Designing a nanobody against excinuclease ABC subunit A

This site on excinuclease ABC subunit A poses a problem of mixed chemistry: nonpolar side chains lie among acids and arginines, so a binder must cover greasy surface while accommodating both kinds of charge. All structures and binding effects here are computed, and none has been tested experimentally.

Target: MIKSFSDKETRALFEGRRVRRFQAIEAQAARRLQFLDSATRIEDLMLRPSHRFEALSGKRKGQYSIRINDQWRLCFRFADGDAFDVEIVDYH

Starting nanobody: QVQLVESGGALVQPGGSLRLSCAASGFTFSIIIMRWYRQAPGKEREWVAGINTRNGDTSYEDSVEGRFTISRDDARNTVYLQMNSLKPEDTAVYYCAARVRVRGELGPLYWGQGTQVTVSS

Numbering runs sequentially along each chain, without an antibody scheme. Edits always concern the binder, whose binding loops are CDR1, CDR2 and CDR3. Each variant builds on the current lead, initially the starting nanobody.

The first variant combines p.Phe29Ser, p.Asn52Trp and p.Glu105Ser. Phe29 in CDR1 has no stable contact, Asn52 in CDR2 hydrogen-bonds to the backbone of target Phe14, and Glu105 in CDR3 grazes target Arg11. The combination is predicted to be very harmful. No reliable binding arrangement emerges, so contacts cannot explain why.

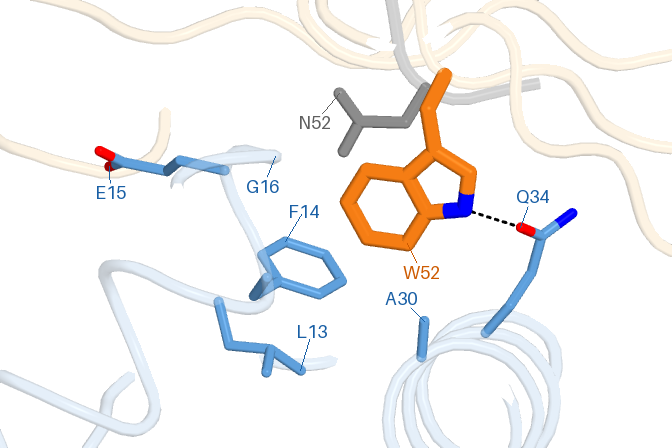
The p.Asn52Trp edit near target Phe14 and Ala30, with the old side chain gray, the new orange and target residues blue. The close-ups each come from a single predicted structure, whose polar contacts are dashed; the description keeps to bonds found in a majority of the models.

Next, p.Asn52Trp is paired with p.Leu106Ala, shortening a CDR3 leucine that rests against target Ile2, Phe5 and Phe14. This is also predicted to be very harmful, and the nanobody's placement becomes uncertain. The shared tryptophan may fit poorly in these surroundings, though neither variant isolates it.

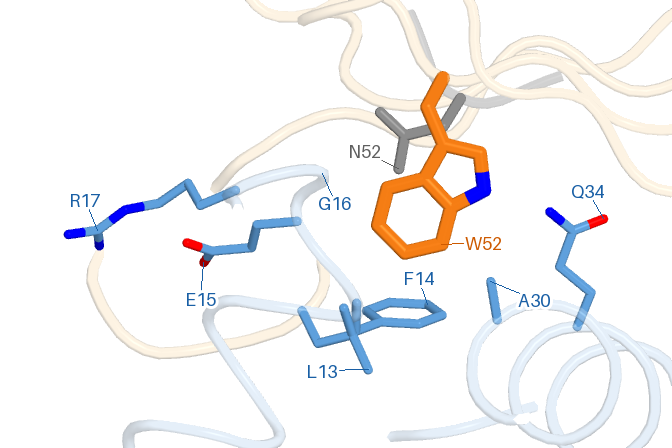
The p.Asn52Trp edit with target Phe14, Gly16 and Arg17.

Another variant carries p.Asp57Leu, p.Glu105Ser and p.Leu109Gln. Asp57 in CDR2 sits near the like-charged target Glu26, while Glu105 and Leu109 in CDR3 brush target Arg11 and Met1, respectively. Predicted to be helpful, these edits all enter the current lead. Leu57 lightly meets target Ala27, Ala30 and Gln34, Ser105 still brushes target Arg11, and Gln109 settles against target Met1. Relief of repulsion between acids plausibly contributes.

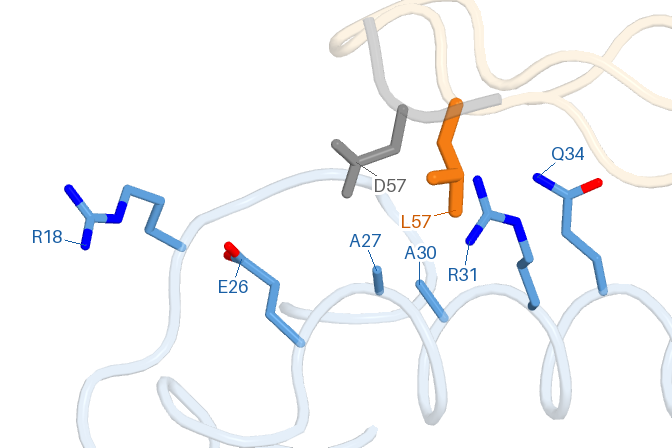
The p.Asp57Leu edit beside target Glu26, Ala27 and Ala30.

Aromatic rings arrive with p.Ile33Trp, p.Ser105Tyr and p.Leu106Phe. Ile33 in CDR1 and Leu106 both lie against target Phe14, and Ser105 skims target Arg11. The set is predicted to be severely harmful. No dependable complex results, perhaps because the rings crowd the nonpolar patch.

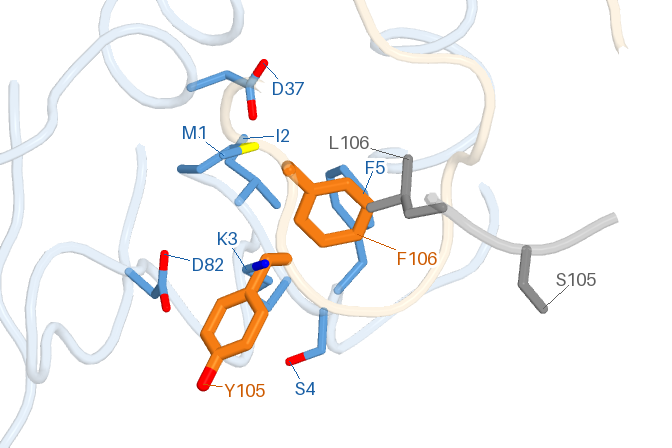
The p.Leu106Phe and p.Ser105Tyr edits with target Ile2 and Phe5.

Consider p.Ile32Leu, p.Arg35His, p.Arg99Lys and p.Gln109Arg. Ile32 grazes target Phe14 and Glu15. Arg35 in CDR1 and Arg99 in CDR3 form salt bridges with target Asp37; Arg99 also hydrogen-bonds to target Ile2's backbone and, like Gln109, contacts target Met1. These edits are predicted to be very harmful. Placement is unresolved, but mostly neutral histidine and lysine may not reproduce arginine's broad, charged hydrogen-bonding group.

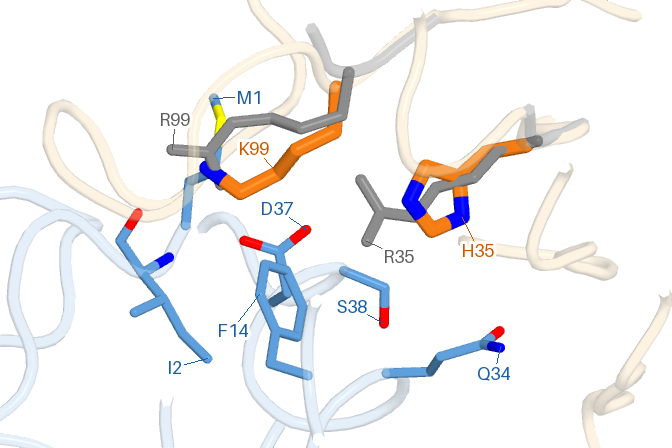
The p.Arg99Lys and p.Arg35His edits around target Asp37.

The next variant joins p.Gly50Gln, p.Ile51Val, p.Asn52Asp and p.Arg99Gly. Gly50 and Ile51 skim target Gln34, Asn52 bonds to target Phe14's backbone, and Arg99 pairs with target Asp37. A strongly harmful effect is predicted, with no settled orientation. Removing a positive charge while adding an acid may suit this surface poorly.

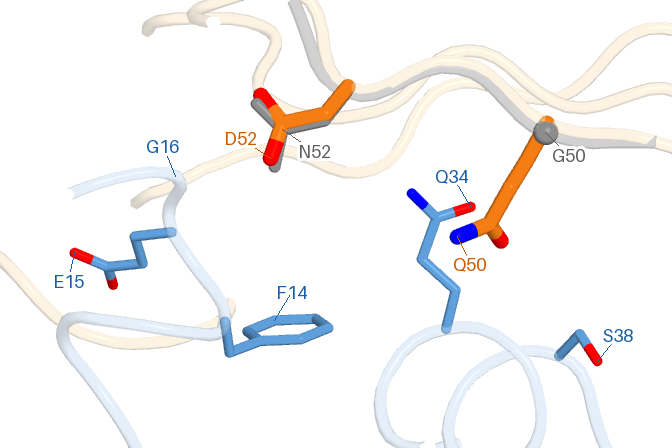
The p.Asn52Asp and p.Gly50Gln edits with target Phe14 and Gln34.

With p.Arg35Ala, p.Ile51Thr and p.Ser105Asp, the affected contacts are a salt bridge to target Asp37 and light touches on target Gln34 and Arg11. This variant is predicted to be very harmful. The light touches persist, but Ala35 has no stable partner, and binder Arg54 and Gly104 lose hydrogen bonds to target Glu15 and Arg11. The missing salt bridge is a likely cause.

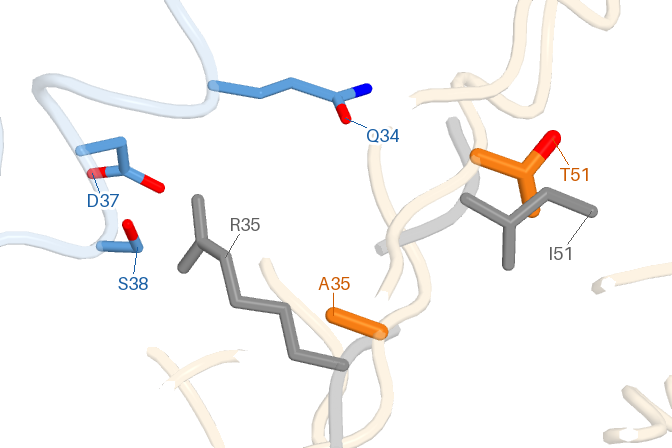
The p.Arg35Ala and p.Ile51Thr edits near target Gln34 and Asp37.

Now take p.Asn52Arg, p.Arg54Asn, p.Arg101Lys and p.Leu106Tyr. Asn52 and Leu106 meet target Phe14, Arg54 lies along target Gly16 and Arg17, and Arg101 in CDR3 pairs with target Glu15. The result is predicted to be harmful. The nanobody docks differently: Arg52 pairs with target Asp44, Asn54 meets target Arg41, and Lys101 and Tyr106 engage target Glu43. These contacts apparently cannot compensate for the original ones.

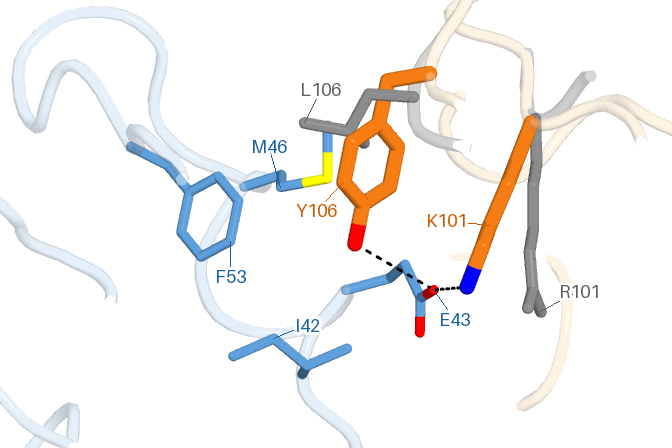
The p.Leu106Tyr and p.Arg101Lys edits with target Glu43 and Met46.

In another variant, p.Arg35His accompanies p.Thr58Tyr and p.Gly104Asp. Arg35 bridges to target Asp37, while Thr58 and Gly104 make backbone hydrogen bonds to target Arg31 and Arg11. Together the edits are predicted to be highly harmful. No trustworthy arrangement appears; a lost salt bridge or reduced loop flexibility could be responsible.

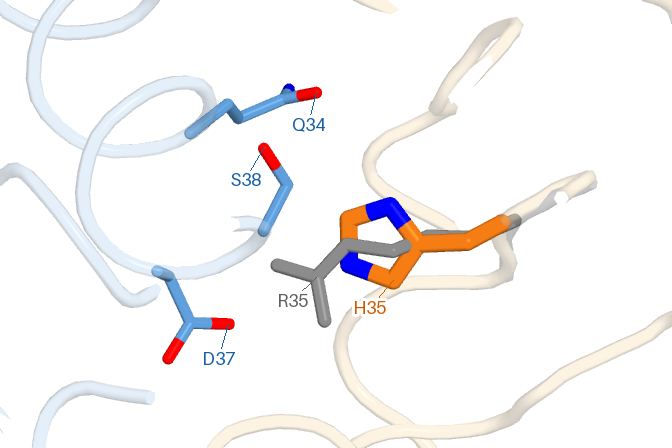
The p.Arg35His edit beside target Gln34, Asp37 and Ser38.

The pair p.Ile33Glu and p.Arg35His alters the CDR1 contacts with target Phe14 and Asp37. It is predicted to be very harmful, leaving the complex undefined. Burying an acid against phenylalanine is probably costly, especially with a neighboring positive charge removed.

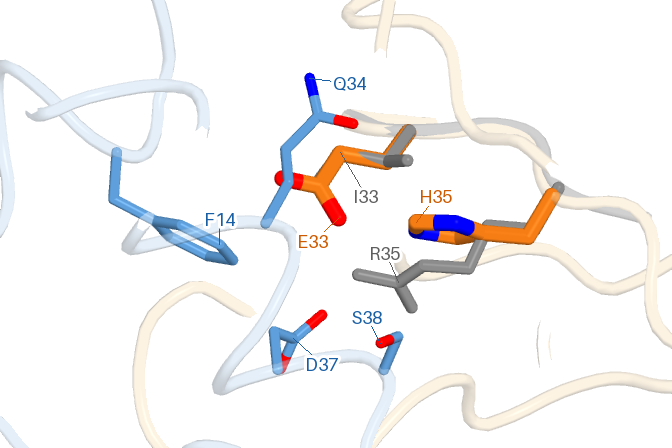
The p.Ile33Glu and p.Arg35His edits with target Phe14 and Asp37.

Within CDR3 come p.Arg101Ser, p.Ser105Glu and p.Leu106Val. Arg101 pairs with target Glu15 near the like-charged target Arg11 and Arg17, Ser105 brushes target Arg11, and Leu106 covers the nonpolar patch. The predicted effect is harmful. Ser101 hydrogen-bonds to target Glu15, and binder Glu105 and Glu44 gain salt bridges to target Arg11 and Arg41. Val106 keeps target Phe5 and Phe14 but loses Ile2, so altered packing may outweigh those gains.

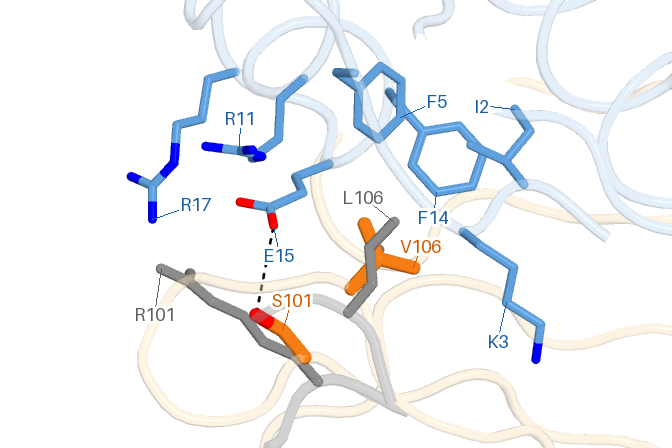
The p.Leu106Val and p.Arg101Ser edits with target Ile2, Phe14 and Glu15.

Next come p.Thr58Tyr, p.Ser59Arg and p.Arg101Lys. Thr58 and Ser59 in CDR2 contact target Arg31, and Arg101 pairs with target Glu15. This set is predicted to be severely harmful. Without a credible complex, repulsion between binder Arg59 and target Arg31 remains only a possible explanation.

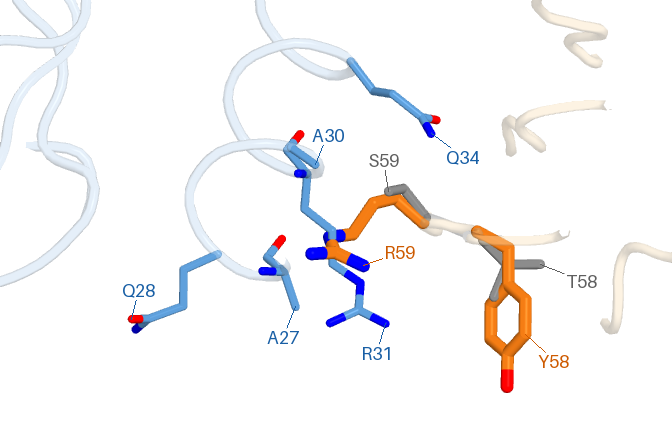
The p.Ser59Arg and p.Thr58Tyr edits near target Arg31 and Gln34.

The edits p.Arg101Met and p.Ser105Asp replace the side chains pairing with target Glu15 and grazing target Arg11. They are predicted to be harmful. Met101 leans on target Glu15 without a charge pair, binder Asp105 and Glu44 bridge to target Arg11 and Arg41, and binder Arg54 loses its packing against target Arg17. The new salt bridges seem insufficient compensation.

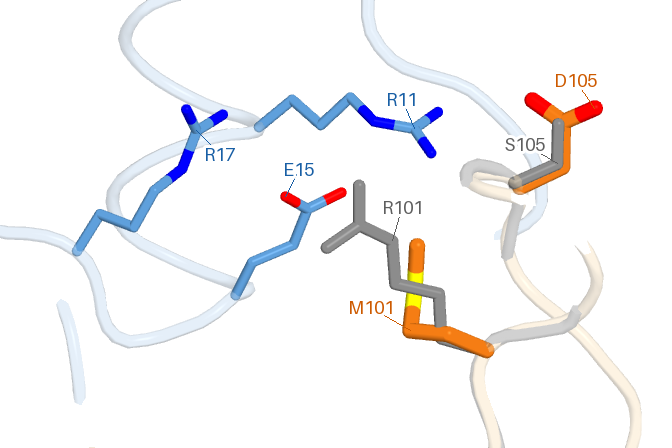
The p.Arg101Met and p.Ser105Asp edits with target Arg11, Glu15 and Arg17.

Another variant brings p.Ile32Leu, p.Ile33Pro, p.Arg99Glu and p.Leu106Ile. The three original nonpolar residues touch target Phe14, Ile32 only lightly, and Arg99 pairs with target Asp37. A very harmful effect is predicted, and placement is unclear. Glutamate may repel the target's acid, while proline may distort CDR1.

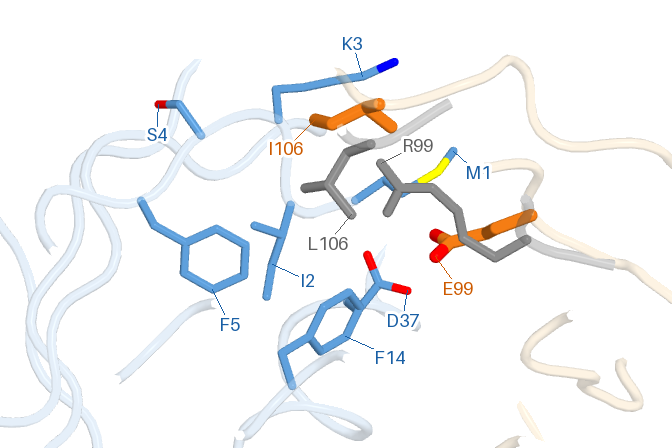
The p.Leu106Ile and p.Arg99Glu edits with target Phe14 and Asp37.

Now p.Phe29Ser joins p.Leu106Ala. Phe29 lacks a stable partner, whereas Leu106 rests against target Ile2, Phe5 and Phe14. The pair is predicted to be helpful and passes into the current lead. Ser29 remains unengaged and Ala106 just reaches target Ile2. Binder Tyr60 gains a backbone hydrogen bond to target Arg48 and binder Arg99 presses against target Asp37, although binder Gly104 loses its bond to target Arg11. The smaller side chain may let the interface resettle.

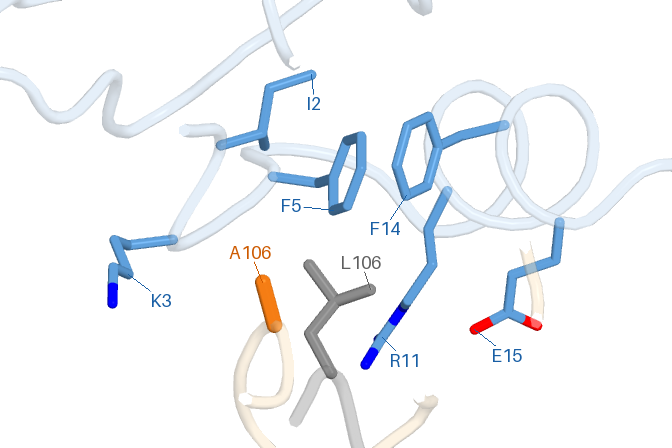
The p.Leu106Ala edit with target Ile2, Phe5 and Phe14.

Consider p.Asn52Trp, p.Ser59Asn, p.Arg101Ser and p.Pro108Val. Asn52 bonds to target Phe14's backbone, Ser59 contacts target Arg31 and Gln34, Arg101 pairs with target Glu15, and Pro108 in CDR3 has no lasting contact. The combination is predicted to be helpful and becomes the current lead. Trp52 keeps the backbone bond and adds packing against target Ala30, Ser101 hydrogen-bonds to target Glu15, and Asn59 and Val108 make only glancing contacts. Binder Arg35 and Trp47 shift toward target Gln34 and binder Glu61 pairs with target Arg48, while contacts with target Ser38 are lost. Added packing and less repulsion from target Arg17 may both contribute.

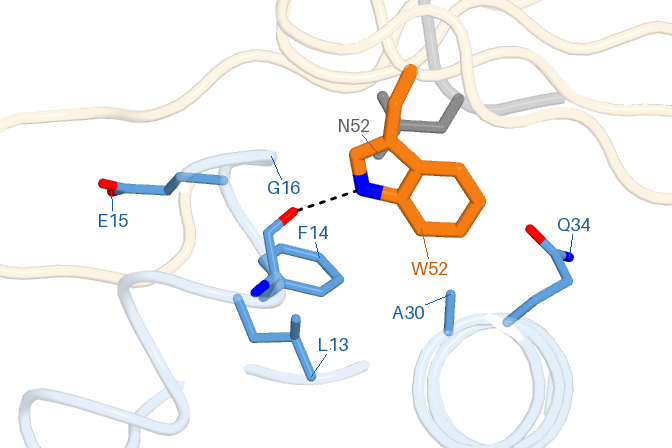
The p.Asn52Trp edit among target Phe14, Ala30 and Gln34.

This variant is the best overall, predicted to be far better than the start: QVQLVESGGALVQPGGSLRLSCAASGFTSSIIIMRWYRQAPGKEREWVAGIWTRNGLTNYEDSVEGRFTISRDDARNTVYLQMNSLKPEDTAVYYCAARVSVRGSAGVQYWGQGTQVTVSS

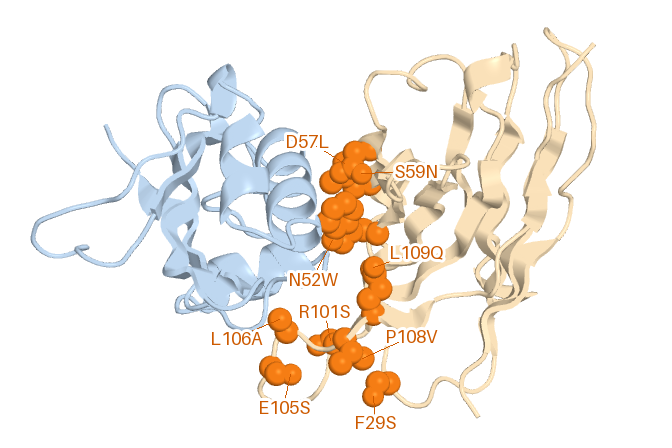
The whole final complex, with the target pale blue, the binder pale orange and side chains differing from the start as orange spheres.

Every edit from the first two variants appears in this design, so an edit's predicted value evidently depends on its companions.

The predictions favor arginines at binder positions 35 and 99 facing target Asp37, and isoleucines at 32 and 33 against target Phe14. Every variant replacing one fares much worse, although none changes it alone. Around this core, they favor nonpolar Trp52 and Leu57 against the target helix, polar Ser101 at target Glu15, small Ala106 by target Ile2 and Phe5, and Gln109 on target Met1, taken as a combination. They argue against an acid at binder position 33 or 99, aromatic bulk at 106, and trading established contacts for extra salt bridges at the edge.